Substitutions in a minibinder against a DUF1330 domain-containing protein

The site on this DUF1330 domain-containing protein from Pseudomonadota posed a mixed chemical problem. A row of arginines, long, flexible and positively charged, lay along a helix beside a nonpolar patch extending onto neighbouring strands. A binder had to accommodate both kinds of surface at once. All structures and binding effects described here were computed, and none was measured in a laboratory.

Target sequence: MSAYIVFDIDVQDPEAYREYVRLARPSVAQYGGKVLALSDAVEAVEGDWQPRRIVIIEFADAAGARAWLDSPEYGQAKPIRHRTARARVVVVPGL

Starting binder sequence: SGAPVRQFMSAVDMLTPAEQMESLNRLMREARRAGDMDGFRVLREVREELRRFEREQAAAAGSGAPLSPAETNEALDRAIDRMFAIMEAFLN

The two are predicted to dock like this:
């Protein structure tokens, strides 16, 4: 049963944010993650939510998604994301 | 006017080279259909940088000293920096 991590990201410092992405990139594949979507061209259809960037990463299950989020490899990158962007992050169990 | 270039620039650091090529080819087709020839030409230059990277990787694989995964990742980052330089020059 797949699980998904959804990032709603407002990038504050684009140049420094790239350092986060580059450091994080190998860890996604290491933990079996697959980027399904990454876009700044999000169309707001309804409500007052206006996301800037949406990233969706698929994992085989929620345990795998959490293992990546808590991994040493991703943990190296996470502080850079925190100081260069504002984000809301959820894990969504699949059907 | 700059939308397809911005779209590629936002994703490129997270994509594999194969995914980058697929995205570039798609965005170039869309730019051409929309009559956005400046965007098309910029993405074509970006695609040439990706093709250079792929040729370098192929040459290294055929040598007696293939790159480590870390060295490959660093080479990819340098190629992406060159792609960024092209895209930023167009967008600013």
């Amino acid at each position: 049963m797949s699980a998904y991590i959804v990032f709603d990201i407002d990038v504050q410092d684009p140049e420094a944010y790239r350092e986060y992405v580059r450091l994080a990139r190998p860890s996604v594949a290491q933990y079996g993650g697959k980027v399904l979507a990454l876009s700044d061209a999000v169309e707001a259809v309804e409500g007052d939510w206006q996301p800037r960037r949406i990233v969706i990463i698929e994992f085989a299950d929620a345990a795998g998604a959490r293992a990546w989020l808590d991994s040493p490899e991703y943990g190296q990158a996470k502080p850079i994301r925190h100081r260069t962007a504002r984000a809301r992050v959820v894990v969504v169990p699949g059907l | 006017s700059g939308a397809p270039v911005r779209q590629f620039m936002s994703a490129v650091d997270m994509l594999t080279p194969a995914e980058q090529m697929e995205s570039l080819n798609r965005l170039m087709r869309e730019a051409r259909r929309a009559g956005d020839m400046d965007g098309f030409r910029v993405l074509r230059e970006v695609r040439e940088e990706l093709r250079r990277f792929e040729r370098e990787q192929a040459a290294a694989a055929g040598s007696g000293a293939p790159l480590s995964p870390a060295e490959t990742n660093e080479a990819l980052d340098r190629a992406i920096d060159r792609m960024f330089a092209i895209m930023e020059a167009f967008l600013n």

The 92-residue starting binder met the target through its first and fourth helices. On the first, D13 formed salt bridges with target R18 and R22, and M14 lay against target V21, R25, V35 and L38. On the fourth, N73, D77, D81 and F84 ran alongside the same arginines. Each mutant was made from the incumbent, the best design up to that point, and compared with it.

The L76F/D81T mutant was expected to bind far more weakly than the incumbent. Binder L76 had only grazed target R25, whereas D81 had formed salt bridges with target R18 and R22. The mutant could not be placed on the target with confidence, so its contacts were unknown. Losing a carboxylate between arginines was a plausible cause, although the bulkier phenylalanine may also have contributed.

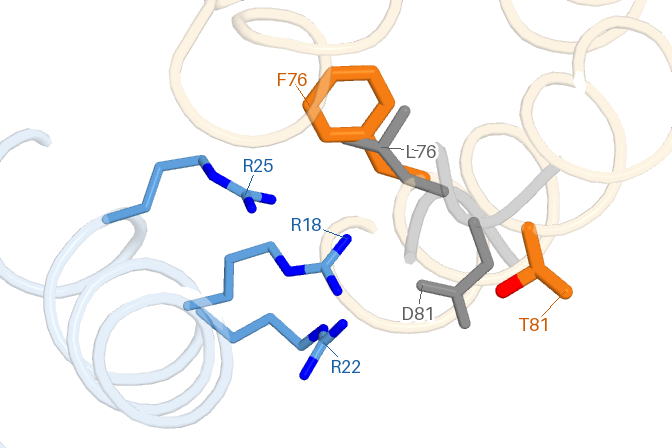
Binder substitutions D81T and L76F near target R18, R22 and R25, with old side chains in gray, new ones in orange and target residues in blue. The close-ups each come from a single predicted structure, whose polar contacts are dashed; the text counts only contacts that most of the models share.

With N73Q, D81S and F84Y in place, predicted binding was much worse. Binder N73 had hydrogen-bonded to target R25, and F84 had rested against target R18. The substitutions lengthened the amide, removed the charge at 81 and added a hydroxyl to the ring. No reliable complex emerged, and their effects could not be separated.

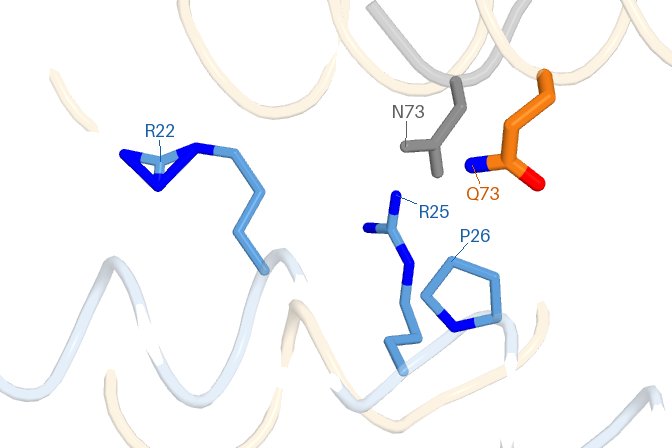
Binder substitution N73Q with target R22, R25 and P26.

Modelled with the target, the D77T mutant appeared a far weaker binder. Binder D77 had formed salt bridges with target R22 and R25, and had also lain against R22 and made a backbone hydrogen bond with it. This substitution alone left the binding mode uncertain. Threonine is neutral, branches close to the backbone and has less polar reach than aspartate, any of which might have disturbed the fit.

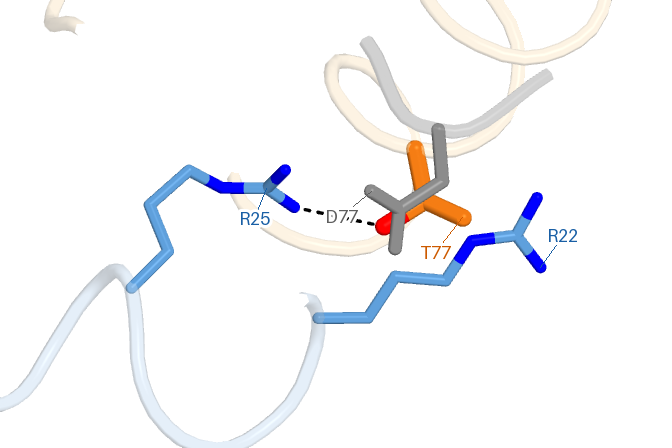
Binder substitution D77T with target R22 and R25.

When the binder was modified by A79S, its predicted affinity held about steady. Although position 79 lay on the fourth helix, neither alanine nor serine kept any contact with the target, which probably explained why the added hydroxyl mattered little. The substitution was not retained.

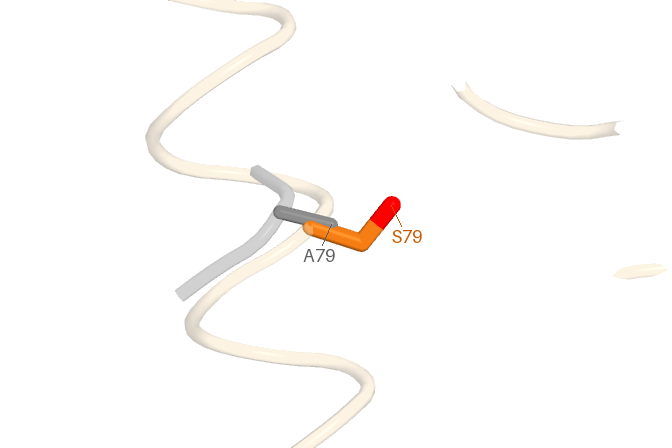
Binder substitution A79S, with no target residue near enough to show.

The A11Y/D77E/F84L mutant gave a large loss in predicted affinity. Binder A11, at the edge of target L38, became a bulky aromatic residue, and the ring lying on target R18 became a branched aliphatic group. Glutamate kept the charge at 77 but extended it by a methylene, possibly beyond the best position for target R22 and R25. Without a dependable model of the complex, no single substitution could be blamed.

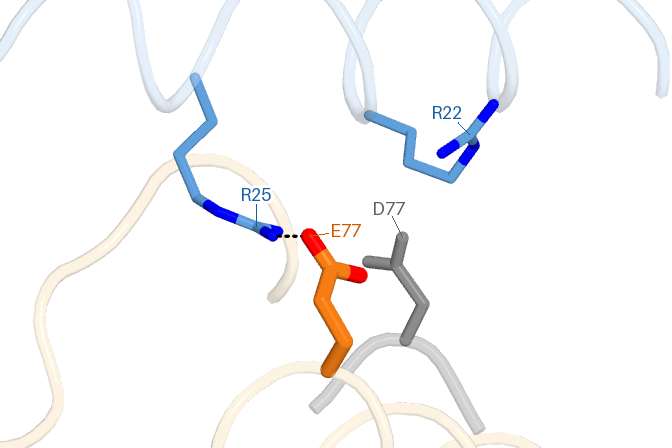
Binder substitution D77E with target R22 and R25.

The binder bearing D13I and F84W was predicted to engage the target far less tightly than the incumbent. Besides its salt bridges, binder D13 had contacted target V21 and made a backbone hydrogen bond with R25. Isoleucine could not pair with arginine, and tryptophan demanded more room beside target R18. Either might have accounted for the absence of a well-defined complex.

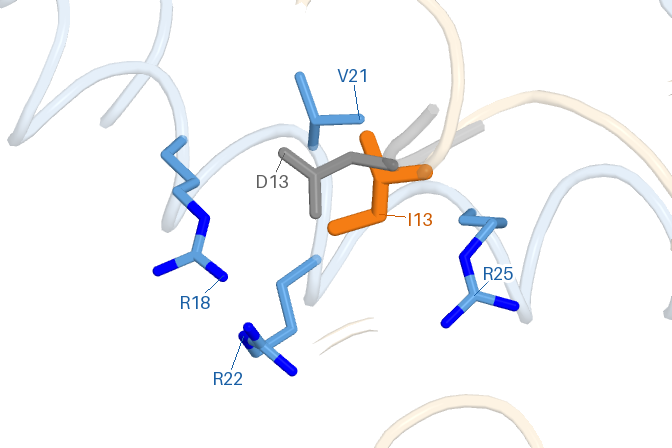
Binder substitution D13I with target R18, V21, R22 and R25.

For the S10P/D13E/D77N mutant, binding was expected to be stronger than the incumbent's. Binder P10 rested against target L38 and D40, which serine had only brushed. E13 preserved the interactions of D13 and added packing against target R18, plausibly through its extra methylene. N77 gave up the salt bridges, but kept its contacts with target R22 and hydrogen-bonded to R25. Charge at 77 was therefore dispensable in this setting, suggesting that threonine had been a poor match in shape or hydrogen bonding. The gain could not be assigned to one substitution, and all three passed into the new incumbent.

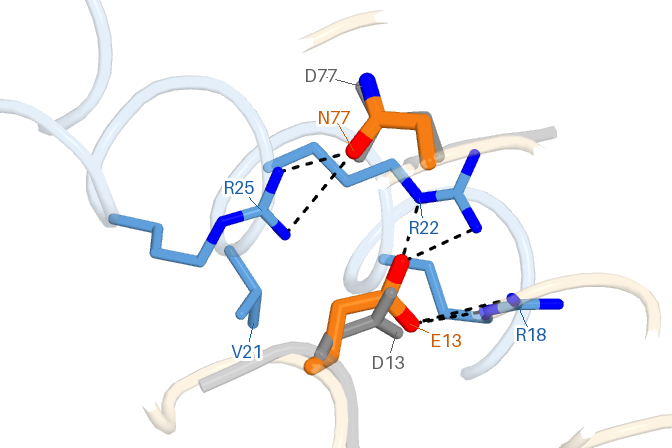
Binder substitutions D13E and D77N with target R18, V21, R22 and R25.

With E13T, L76G and D81M in place, the binder was predicted to bind much worse, and its position on the target was unresolved. Both binder carboxylates that paired with target R18 and R22 had been removed. Glycine at 76 also took away a light contact with target R25 and may have loosened the fourth helix.

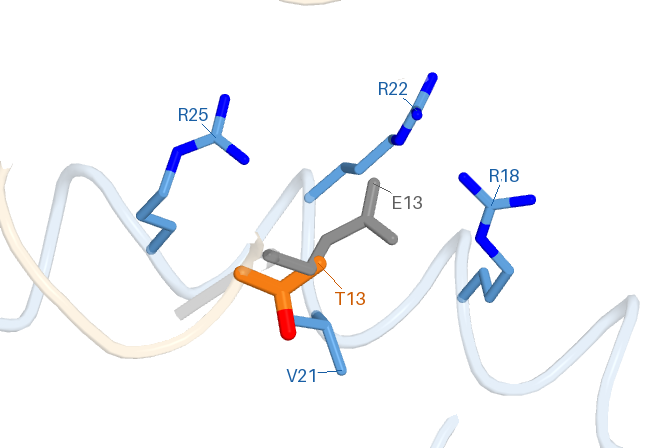
Binder substitution E13T, with the mutant laid onto the earlier design's pose beside target R18, V21, R22 and R25.

The F84M mutant, modelled in complex, appeared a stronger binder. Methionine lay against target R18 just as phenylalanine had, so the contacts did not explain the gain. A flexible, unbranched side chain may have followed the arginine's aliphatic stem better than a rigid ring. The improvement belonged to this substitution alone, and it was carried forward.

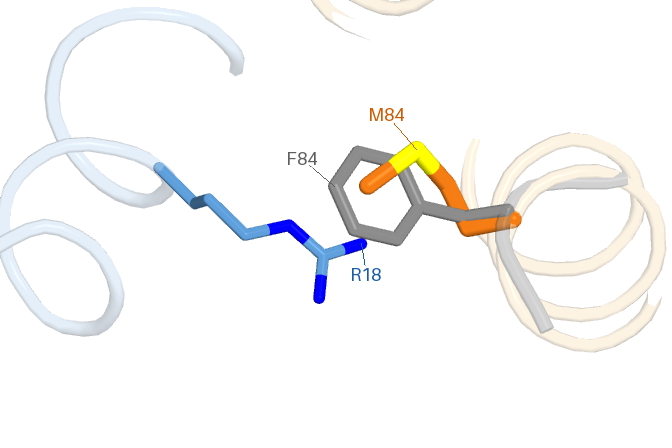
Binder substitution F84M with target R18.

On modification by T16S and A60L, predicted affinity rose. Neither binder position, 16 in a loop or 60 in the third helix, held a contact with the target before or after. Elsewhere, binder N73 gained a hydrogen bond to the backbone of target R22 and packing against P26. The substitutions may have shifted how the helices were presented, although the contacts did not show how, or which was responsible. Both joined the incumbent.

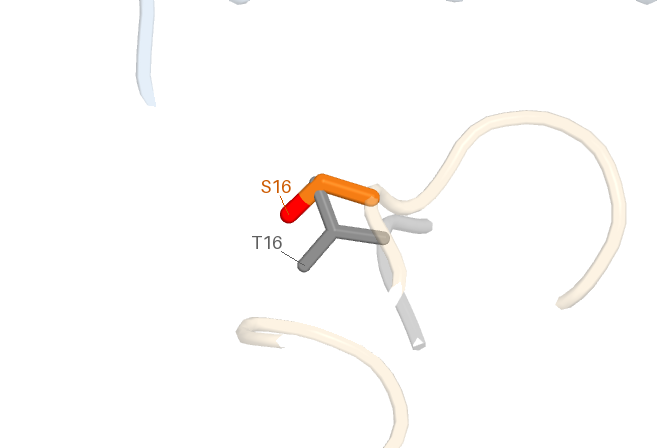
Binder substitution T16S, with no target residue within drawing range.

The E13D/E19Y/N77Q mutant produced a steep fall in predicted affinity, and no trustworthy complex was obtained. Binder E19, on the second helix, had lain against target V35 and hydrogen-bonded to its backbone, an arrangement that tyrosine might not reproduce. The other substitutions shortened the acid facing target R18 and R22 and lengthened the amide facing R25. Aspartate at 13 had been workable in the starting binder, so its return was not an obvious explanation by itself.

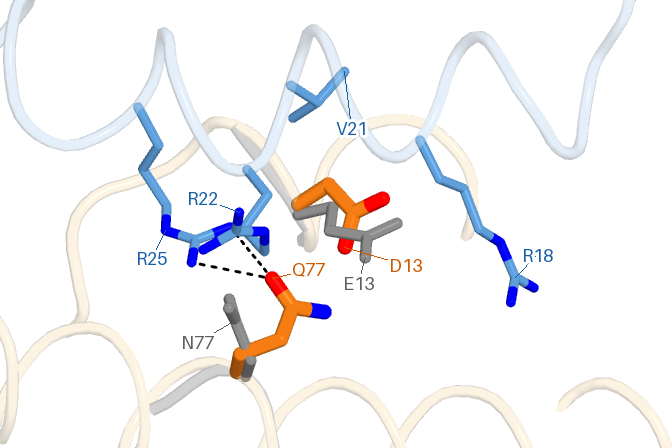
Binder substitutions E13D and N77Q with target R18, V21, R22 and R25.

The binder bearing Q7N, A11N and M14Y engaged the target much less tightly in the predictions. Binder Y14 kept methionine's packing on target V21 and L38, reached R53 and V55, and hydrogen-bonded to Y17 and R53. However, N11 only skimmed target L38, where alanine had by then been well seated, and N7 lost glutamine's faint contact with L38 and S39. Polar groups may have been costly on this nonpolar patch, or the ring may have displaced the helix. The added contacts at 14 did not yield a better design.

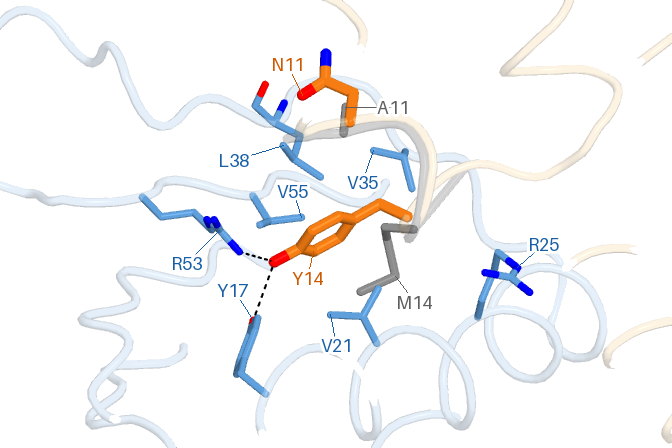
Binder substitutions M14Y and A11N with target Y17, V21, R25, V35, L38, R53 and V55.

For the P10Y/E19M/D81Y mutant, expected binding was far below the incumbent's. Binder P10 by then made only light contact with target L38, D40 and R53, and tyrosine introduced considerable bulk there. Methionine at 19 lacked the carboxylate beside target V35, and tyrosine at 81 could not form salt bridges with target R18 and R22. The modelled complex was too uncertain to distinguish these effects.

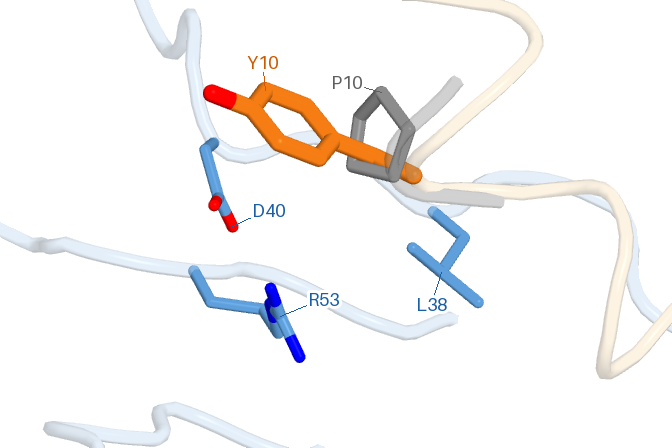
Binder substitution P10Y with target L38, D40 and R53.

With E13D, E19P and E22S in place, computed binding was much poorer, with no settled orientation. Binder E22 had made no lasting target contact, making the other changes likelier causes. Aspartate shortened the reach toward target R18, while proline removed the polar side chain beside target V35 and may have altered the start of the binder's second helix.

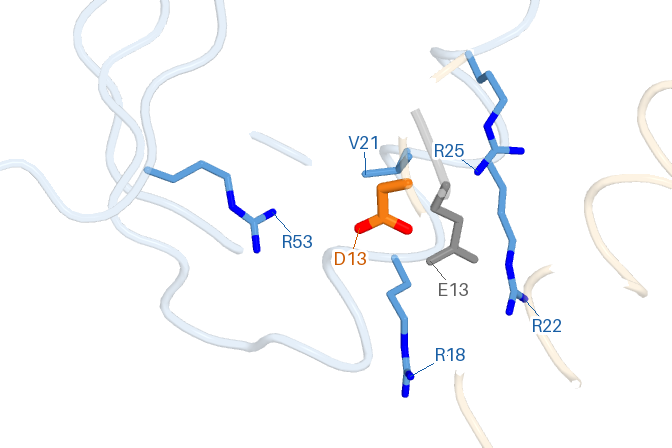
Binder substitution E13D with target R18, V21, R22, R25 and R53.

In the model, the M14K/E19F/D81E mutant appeared a far weaker binder. Lysine brought a positive charge to the binder position that had covered target V21 and L38, and phenylalanine had no polar group to offer the backbone of target V35. Glutamate preserved the charge at 81 with a longer reach. No credible placement was found, and whether that conservative change was tolerable alone remained unknown.

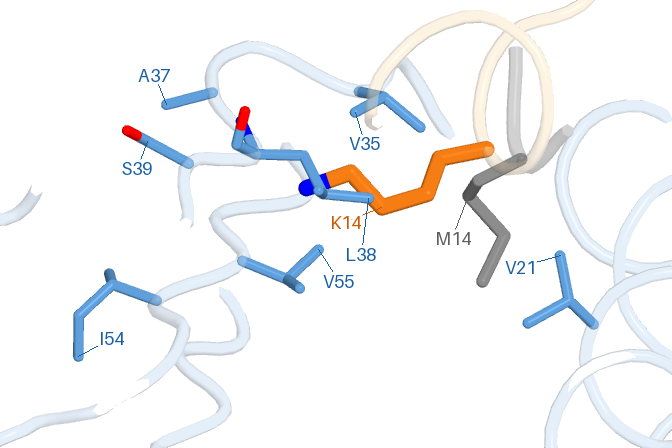
Binder substitution M14K, with the mutant superposed on the earlier design's pose near target V21, V35, L38 and V55.

When the binder was modified by A18D, predicted affinity was essentially unchanged. Binder position 18, on the second helix, had no persistent target contact with either side chain. Extra negative charge evidently offered little without an arginine to pair with, and the incumbent was kept.

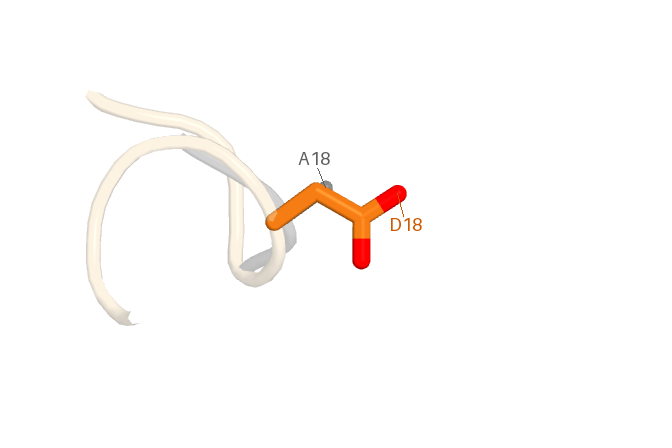
Binder substitution A18D, with no target residue close enough to appear.

The best design overall carried S10P, D13E, T16S, A60L, D77N and F84M. It was predicted to bind far better than the starting binder, and its interface was modelled with confidence.

Final binder sequence: SGAPVRQFMPAVEMLSPAEQMESLNRLMREARRAGDMDGFRVLREVREELRRFEREQAALAGSGAPLSPAETNEALNRAIDRMMAIMEAFLN

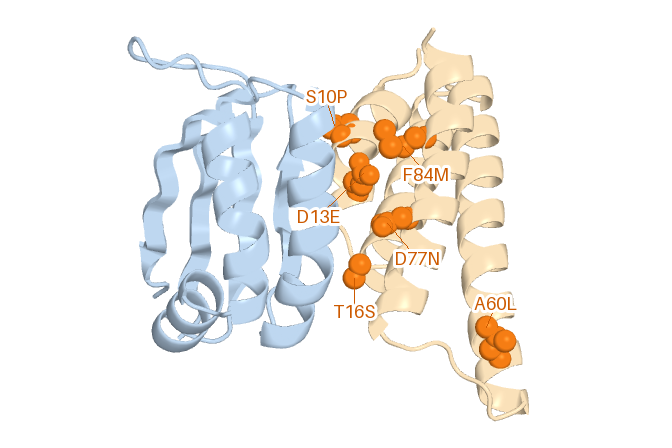
The whole final complex, with the target in pale blue, the binder in pale orange and side chains that differ from the start as orange spheres.

At target R18 and R22, the predictions favored binder carboxylates at 13 and 81, with glutamate and aspartate respectively in the best design. Around target R22 and R25, they favored short amides at binder 73 and 77, although aspartate also served at 77. Binder L76 supplied packing on target R25, and methionine was preferred to phenylalanine at 84 against R18. On the nonpolar patch, the favored arrangement had binder A11 on target L38, M14 on V21 and L38, and L15 on V35, with E19 hydrogen-bonding to the V35 backbone.

The predictions argued most directly against threonine at binder 77. They also disfavored mutants that removed the acids at 13, 19 or 81, lengthened the side chains at 73 or 77, or put bulky or polar groups at 10, 11 or 14, although these changes were only examined in combination. Overall, they favored polar groups of suitable reach at the arginines and modestly sized nonpolar side chains on the adjoining patch.